# Design review of a minibinder against a Lin1244/Lin1753 domain protein

The starting design is a helical minibinder of 93 residues, set against a Lin1244/Lin1753 domain-containing protein from Flavobacteriaceae. All structures and binding outcomes here are computed, not measured.

Target sequence, possibly one domain of the protein: MNKVMKHWFKHDFYTCNDHKMQKLDFKHPVVGYGIFFKVIELLYQNNGKLEYDLDFISFAISYDKDVINSVLNDFDLFTIQDEVLSNKRVLESIKEITEKSEKARASANRRYGN

Starting design: SEAEEAAAYTARGFRLFQELGSLGVQLAESEDPEEREAILDRAEAIAEEVIEMPNFRGLIAFLLAEIILQIDDLTDEEEERLFAMHDELANHN

Computed backbone of the complex, before any changes:
């Protein structure tokens, strides 16, 4: 488990070894990673979903709309459906962390009568 | 200048994100309780600094959520500490 999680963690979030992230970095050196993580930030703060509004996102991130739109569409890193921007991993993480939090609290209550 | 200050803030935020990711890997690999305690102490210091960095609170909260989800041998105390860090950042107005 830990060795698989370690490899996945480096691969999916943060390392340049992910093929999608490597393509992103090749096409938009330096800036692409910054834009990617700033969009992840916005998504997590908004329960995993944002309106697909390039004017707003460009303002929020303070960067060129065309480069942002390329990051959102060209690398299979985000989903845009019915004018809603999301990221599958962010949505899964929000769901799973909520479920794990509820299970941990329920277990503690049974032990301590809370 | 303001441009230089904004660049420094952004660089600092990404350095903290990168460091927390590394701490997550270290935590997953460690079986030494003292080492795990030091890792969590440093993670808490990062989370405290990020409270004052509104452009990074969500990103760091997301990374904390992933640390909680992907490490299967957290003690109850370790998990509670990580959840407290996560919830402080994710629920900050």
């Amino acid at each position: 488990m830990n060795k698989v999680m370690k490899h996945w963690f480096k691969h999916d979030f943060y390392t340049c070894n992910d093929h999608k992230m490597q393509k992103l970095d090749f096409k938009h050196p330096v800036v692409g990673y910054g834009i990617f993580f700033k969009v992840i930030e916005l998504l997590y703060q908004n329960n995993g979903k944002l309106e697909y509004d390039l004017d707003f996102i460009s303002f929020a991130i303070s960067y060129d709309k065309d480069v942002i739109n390329s990051v959102l569409n060209d690398f299979d890193l985000f989903t845009i459906q019915d004018e809603v921007l999301s990221n599958k991993r962010v949505l899964e993480s929000i769901k799973e962390i909520t479920e794990k939090s509820e299970k941990a609290r329920a277990s503690a209550n049974r032990r301590y009568g809370n | 200048s303001e441009a230089e200050e904004a660049a420094a803030y952004t660089a600092r935020g990404f350095r903290l994100f990168q460091e927390l990711g590394s701490l997550g890997v270290q935590l997953a690999e460690s079986e030494d309780p003292e080492e795990r305690e030091a890792i969590l102490d440093r993670a808490e210091a990062i989370a405290e600094e990020v409270i004052e960095m509104p452009n990074f609170r969500g990103l760091i909260a997301f990374l904390l959520a992933e640390i909680i989800l992907q490490i299967d041998d957290l003690t109850d105390e370790e998990e509670e500490r990580l959840f407290a860090m996560h919830d402080e950042l994710a629920n900050h107005n």

Binder helix 3 supplies much of the interface. Its Phe62 lies among target Phe13, Ile40, Tyr44, Arg89, Val90 and Ser93, and its Glu66 forms a salt bridge with target Arg89. Helix 1 rests Phe14 and Phe17 on target Phe37, while helix 4 reaches target Tyr44, Ile97 and Lys100. Residues belong to the binder unless marked as the target's.

## 1. Ala61Lys/Leu63Ala/Leu89Ile

In helix 3, Ala61 rests on target Tyr44 and Leu63 has no lasting contact; Leu89 in helix 4 grazes target Gln45. Engineered into the starting design, these mutations loosen predicted binding.

Lys61 still meets target Tyr44 and Ala63 reaches target Phe13, but Phe17, Phe62 and His86 each lose some packing. The long lysine may disturb its neighbours, though its effect is not isolated.

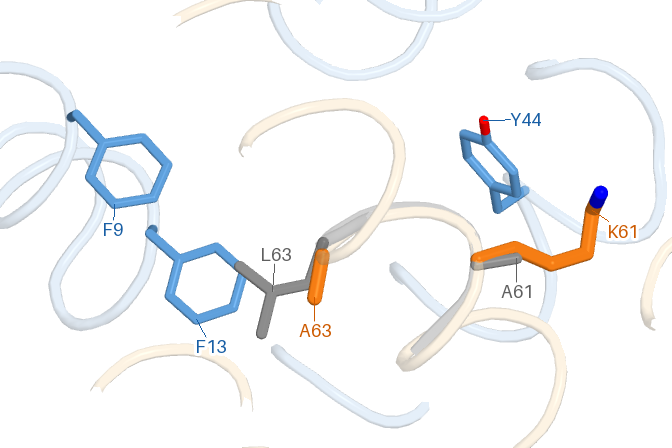
Leu63Ala and Ala61Lys, with old side chains in gray, new ones in orange, and target Phe9, Phe13 and Tyr44 in blue. Here and below, any dashes link polar atoms that lie close in one sampled model; the text follows the consensus of the predictions, so the two can differ.

## 2. Ile68Tyr/Gln70Val/Phe83Tyr

Ile68 in helix 3 and Phe83 in helix 4 both cover target Ile97 and Lys100, while Gln70 lies against target Met5 and Trp8. The model output is severely impaired binding.

The binder cannot be placed reliably. Two tyrosines may crowd the same stretch of target helix.

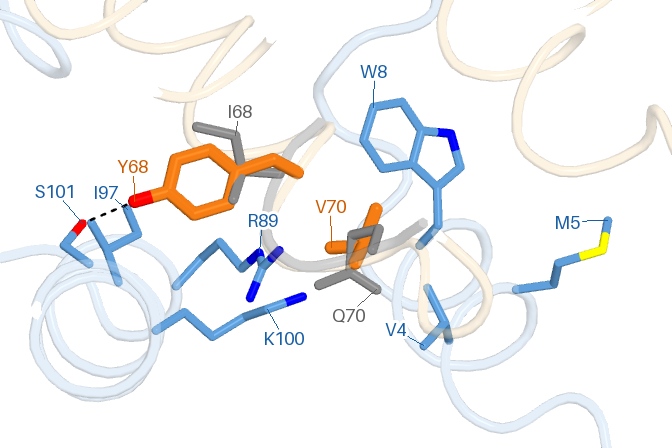
Gln70Val and Ile68Tyr with target Met5, Trp8, Ile97 and Lys100.

## 3. Ser22Asp/Ala65Ser/Ala84Glu

Ser22 in helix 1 brushes target Tyr14, Ala65 in helix 3 sits on target Ile97, and Ala84 in helix 4 has no regular partner. In this variant, predicted recognition is much poorer than in the running best.

Ser65 adds a hydrogen bond to target Ser93, but packing is lost between Val25 and target Phe9 and between His86 and target Tyr44. Burying a hydroxyl may cost more than the bond repays, and the added charges could also contribute.

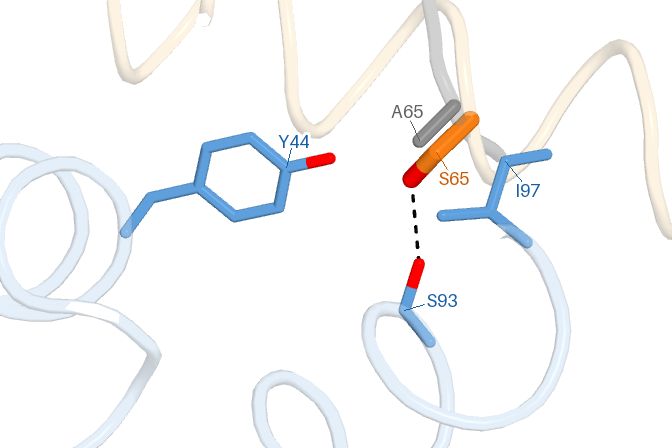
Ala65Ser with target Tyr44, Ser93 and Ile97.

## 4. Gly58Ser/Glu66Asp/Leu69Lys

Along helix 3, the Gly58 backbone hydrogen-bonds to target Glu41, Glu66 bonds with target Arg89 and Ser93, and Leu69 covers target Ser93, Glu96 and Ile97. Versus the running best, the variant is predicted to bind far worse.

No dependable arrangement emerges. Aspartate may be too short for glutamate's bonds, and lysine puts charge on a packed surface.

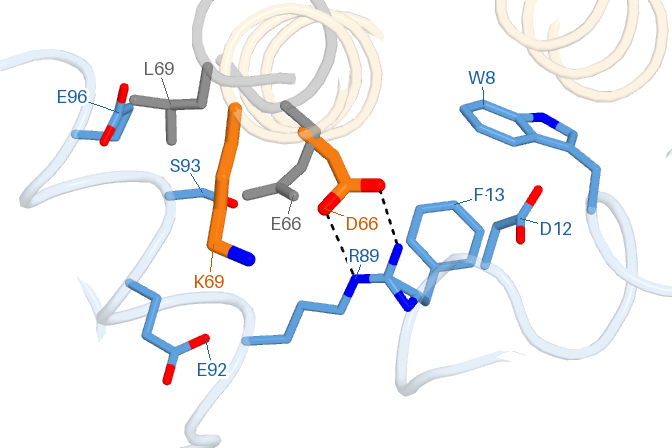
Glu66Asp and Leu69Lys with target Trp8, Arg89, Ser93 and Glu96.

## 5. Val25Asn/Arg57Asn/Gln70Asp

Val25 in helix 1 contacts target Phe9. In helix 3, Arg57 skims target Glu41 and Gln45, and Gln70 meets target Met5 and Trp8. Given these mutations, the variant is expected to fall short of the running best.

Asn25 touches target Trp8 and Phe9, while Asp70 gives up target Met5. Small polar groups probably suit this hydrophobic patch poorly.

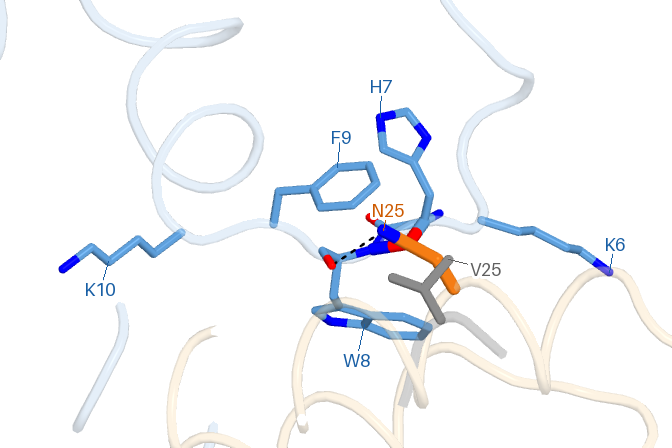
Val25Asn beside target Trp8 and Phe9.

## 6. Phe83Leu

Phe83 in helix 4 spreads over target Ile97, Lys100 and Ser101. Engineered into the running best, Phe83Leu tightens predicted binding and is carried forward.

Leu83 keeps only target Ile97, and Glu66 gains packing against target Arg89. The smaller hydrophobic side chain may let helices 3 and 4 settle more comfortably.

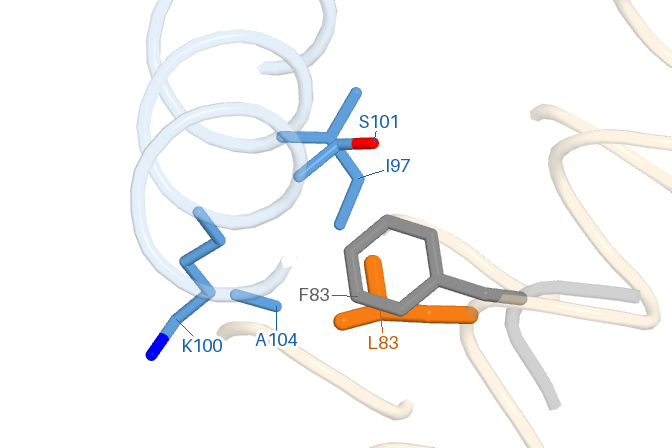
Phe83Leu with target Ile97, Lys100, Ser101 and Ala104.

## 7. Leu59Pro/Ile60Val

Near the start of helix 3, Leu59 lies on target Phe37 and Ile40 and hydrogen-bonds through its backbone to target Glu41. Ile60 makes no consistent contact. The model output is greatly impaired binding.

Pro59 touches target Phe37 and Glu41 but loses target Ile40 and, lacking an amide hydrogen, the hydrogen bond. Those losses may matter in this setting, or valine may weaken the helix.

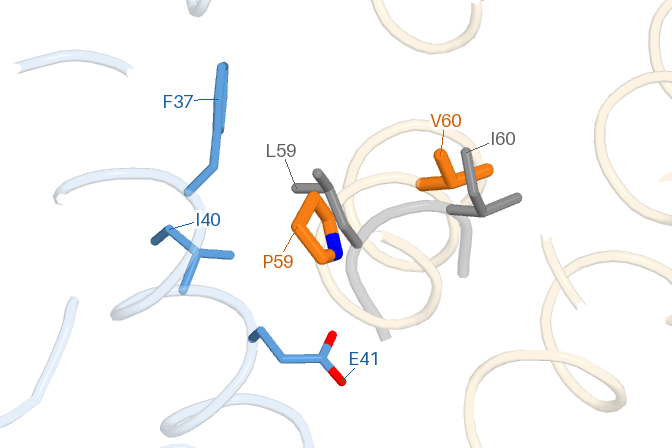
Leu59Pro and Ile60Val with target Phe37, Ile40 and Glu41.

## 8. Gly24Arg

Gly24 in helix 1 only just reaches target Phe9. In the Gly24Arg variant, computed recognition is poorer than in the running best.

Arg24 finds no lasting partner, the binder shifts, and Val25 and Ile67 both leave target Phe9. There appears to be little room for so large a side chain.

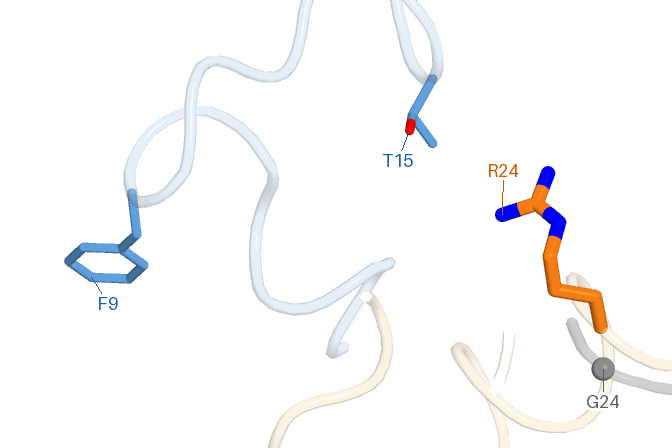
Gly24Arg with target Phe9 and Thr15.

## 9. Phe56Glu/Ala61Ser

Phe56, in the loop before helix 3, grazes target Glu41, and Ala61 rests on target Tyr44. Versus the running best, this pair is predicted to bind much worse.

Glu56 has no stable contact, Ser61 scarcely reaches target Tyr44, and Leu59 and Phe62 lose packing, although Tyr9 picks up target Lys38 and Glu41. Repulsion between Glu56 and target Glu41 is one plausible cause.

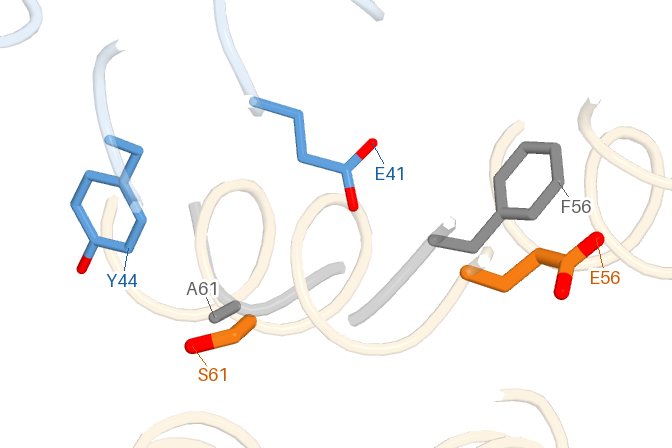
Ala61Ser and Phe56Glu with target Glu41 and Tyr44.

## 10. Ala6Glu/Gly21Tyr/Leu59Pro

In helix 1, Ala6 has no regular contact and Gly21 makes a backbone hydrogen bond to target Tyr14. Leu59 engages target Phe37, Ile40 and Glu41. Given these mutations, the variant is expected to surpass the running best, and all three are kept.

The binder shifts. Glu6 forms a salt bridge with target Lys38 and a hydrogen bond to target Tyr63. Tyr21 nestles against target Trp8, Phe13 and Thr15 and hydrogen-bonds to the backbone of target Phe9 and Lys10. Pro59 touches leucine's former partners. Since proline also appears in variant 7, the broader helix 1 interface is the likelier source of the gain, though no mutation is isolated.

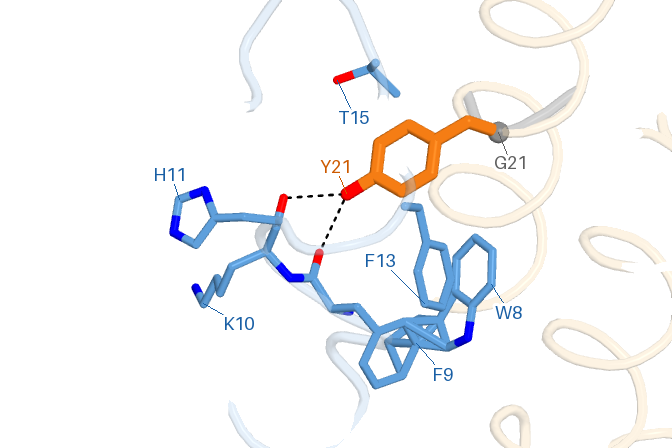
Gly21Tyr with target Trp8, Phe9, Lys10, Phe13 and Thr15, the earlier binder overlaid on the new pose.

## 11. Gln18Leu/Leu69His/Gln70Leu

Gln18 in helix 1 hydrogen-bonds to the backbone of target Cys16. In helix 3, Leu69 lines target Ser93, Glu96, Ile97 and Lys100, and Gln70 meets target Trp8 and Phe9. Engineered into the running best, the mutations sharply loosen predicted binding.

The binder's position is uncertain. Leucine cannot supply the side-chain bond of Gln18, and histidine may fit the target helix poorly.

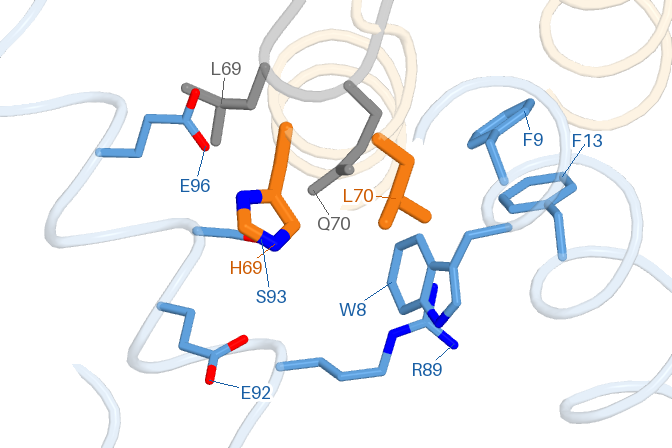
Leu69His and Gln70Leu with target Trp8, Phe9, Ser93 and Glu96.

## 12. Leu63Ala/Glu79Gln

Leu63 in helix 3 now touches target Phe13, and Glu79 in helix 4 forms a salt bridge with target Lys100. The model output is essentially unaltered binding, and neither mutation is adopted.

Ala63 loses its contact, while Gln79 holds target Lys100 through a hydrogen bond and packing. A neutral polar partner seems able to replace the salt bridge.

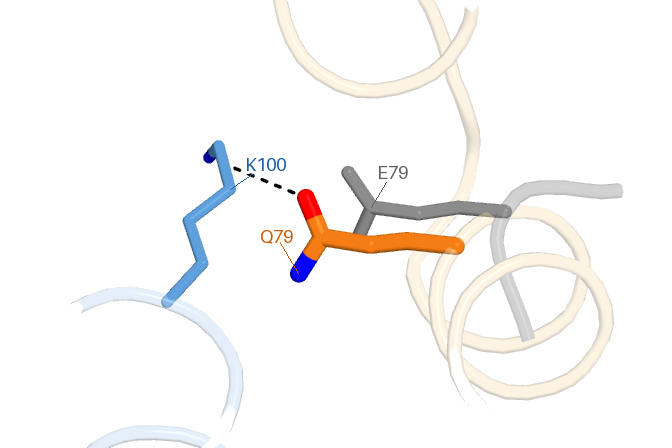
Glu79Gln beside target Lys100.

## 13. Pro54Phe/Phe56Trp/His86Ile

In the loop, Pro54 brushes target Glu41 and Phe56 lies on target Phe37. His86 in helix 4 hydrogen-bonds to target Tyr44 and touches target Ile97. In this variant, predicted recognition is far poorer than in the running best.

No trustworthy complex results. Isoleucine cannot make histidine's bond, and the larger rings may overcrowd the loop.

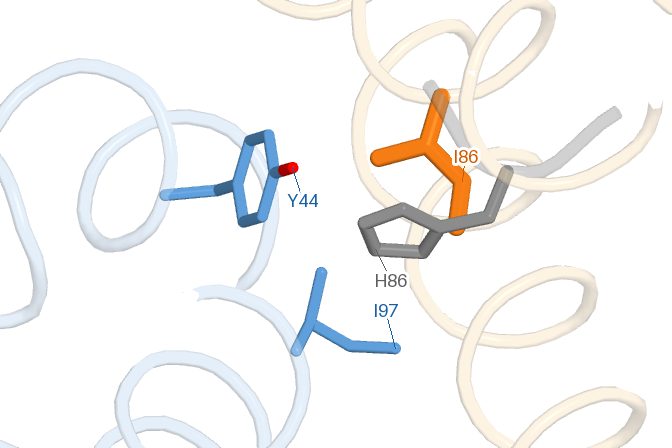
His86Ile with target Tyr44 and Ile97.

## 14. Gly58Ser/Phe62Leu/Glu79Val

Gly58 bonds to target Glu41, Phe62 sits among target Tyr14, Tyr44, Arg89, Val90 and Ser93, and Glu79 pairs with target Lys100. Versus the running best, the variant is modelled to bind far worse.

Ser58 still bonds to target Glu41, but Leu62 reaches only target Phe13 and Tyr44, and Val79 has no partner. Leucine probably underfills the pocket, though the other mutations may share responsibility.

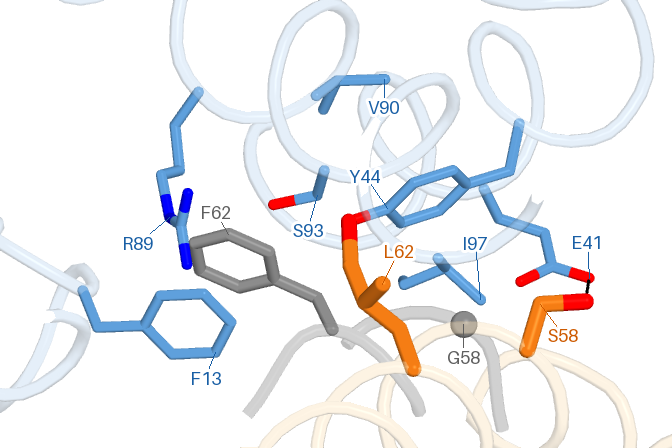
Phe62Leu and Gly58Ser with target Phe13, Glu41, Tyr44, Arg89, Val90 and Ser93.

## 15. Phe17Leu/His86Ser

Phe17 in helix 1 spans target Tyr14 and Phe37, while His86 engages target Tyr44 and Ile97. Given both mutations, the variant is expected to fall well short of the running best.

The docking is too uncertain to show new contacts. Removing both rings plausibly weakens the support around helix 3.

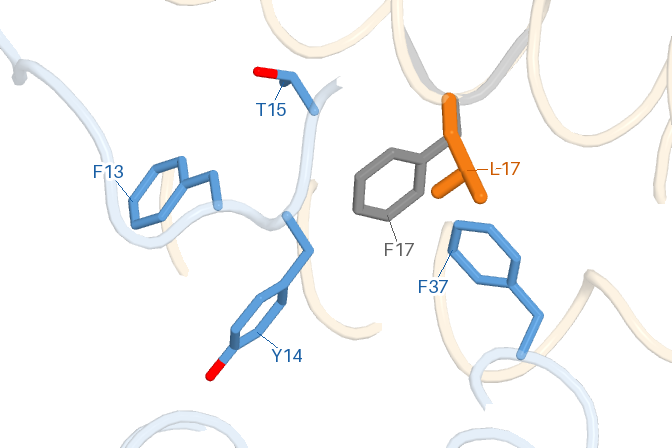
Phe17Leu with target Tyr14 and Phe37, the variant overlaid on the earlier design's pose.

## 16. Asn55Gly/Asp73Ser

Both residues lie in loops, Asn55 against target Lys38 and Asp73 in a salt bridge with target Lys6. Engineered into the running best, the pair tightens predicted binding and is carried forward.

Gly55 makes a backbone hydrogen bond to target Glu41, Thr10 gains target Val30, and Ser73 has no lasting contact. Glycine's flexibility may help the loop turn toward the carboxylate, but neither mutation is tested alone.

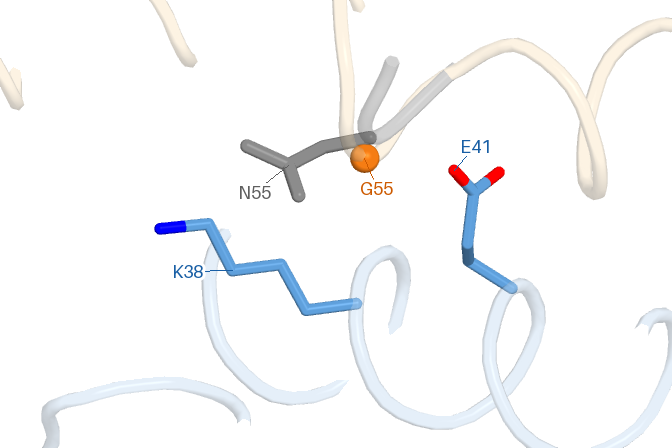
Asn55Gly with target Lys38 and Glu41.

## 17. Ala90Ser

Ala90, late in helix 4, rests on target Tyr44. The model output is roughly unaltered binding, so alanine stays.

Ser90 only skims that ring, while Asn93 gains target Gln45. These small changes at the edge may cancel out.

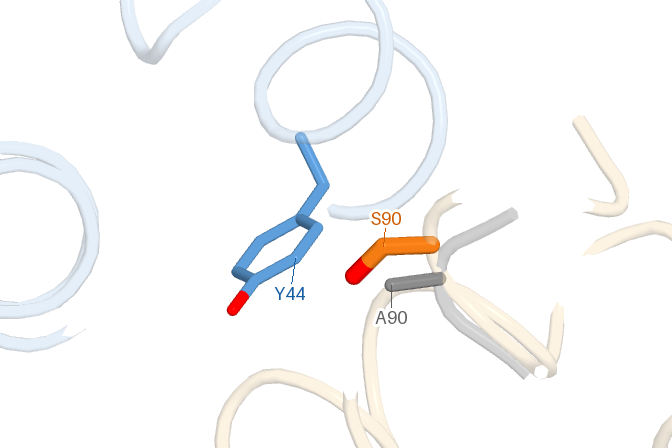
Ala90Ser beside target Tyr44.

## 18. Gly58Asn/Phe62Tyr

Gly58 bonds to target Glu41, and Phe62 occupies the pocket of target Phe13, Tyr14, Tyr44, Arg89, Val90 and Ser93. In this variant, predicted recognition is much poorer than in the running best.

The binder finds no reliable placement. The pocket may lack room for a hydroxyl, or asparagine may disturb the start of helix 3.

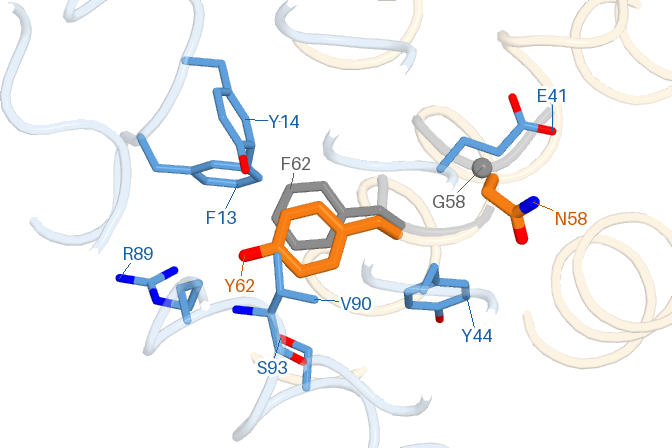
Phe62Tyr and Gly58Asn with target Phe13, Tyr14, Glu41, Tyr44 and Val90.

## The final design and what the target wants

The overall best is variant 16, which carries Ala6Glu/Gly21Tyr/Asn55Gly/Leu59Pro/Asp73Ser/Phe83Leu. It is predicted to bind far better than the starting design, with a confidently modelled interface.

Final sequence: SEAEEEAAYTARGFRLFQELYSLGVQLAESEDPEEREAILDRAEAIAEEVIEMPGFRGPIAFLLAEIILQIDSLTDEEEERLLAMHDELANHN

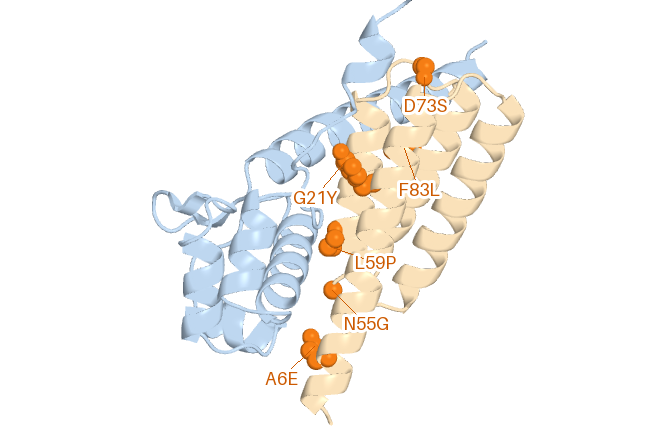
The final complex, with the target pale blue, the binder pale orange and side chains that differ from the start as orange spheres.

The predictions favor a helix 3 core with phenylalanine at 62, glutamate at 66 reaching target Ser93, alanines at 61 and 65, and aliphatic side chains at 68 and 69 over target Ile97. At the entrance to that helix, they favor glycines at 55 and 58, whose backbones join that of Arg57 in bonding to target Glu41.

On helix 1, the favored pattern is aromatic rings at 14, 17 and 21 against the target's aromatic surface, glutamine at 18 for the backbone of target Cys16, and an acid at 6 facing target Lys38. On helix 4, it is leucine at 83 and histidine at 86 beside target Tyr44. Positions 63, 79 and 90 appear to tolerate modest changes.

Most of these preferences are inferred from combined mutations. With that caution, the predictions argue against bulk at 24 or 68, an acid at 56, polar replacements at 25, 61, 65 or 69, and any smaller or hydroxylated substitute for Phe62.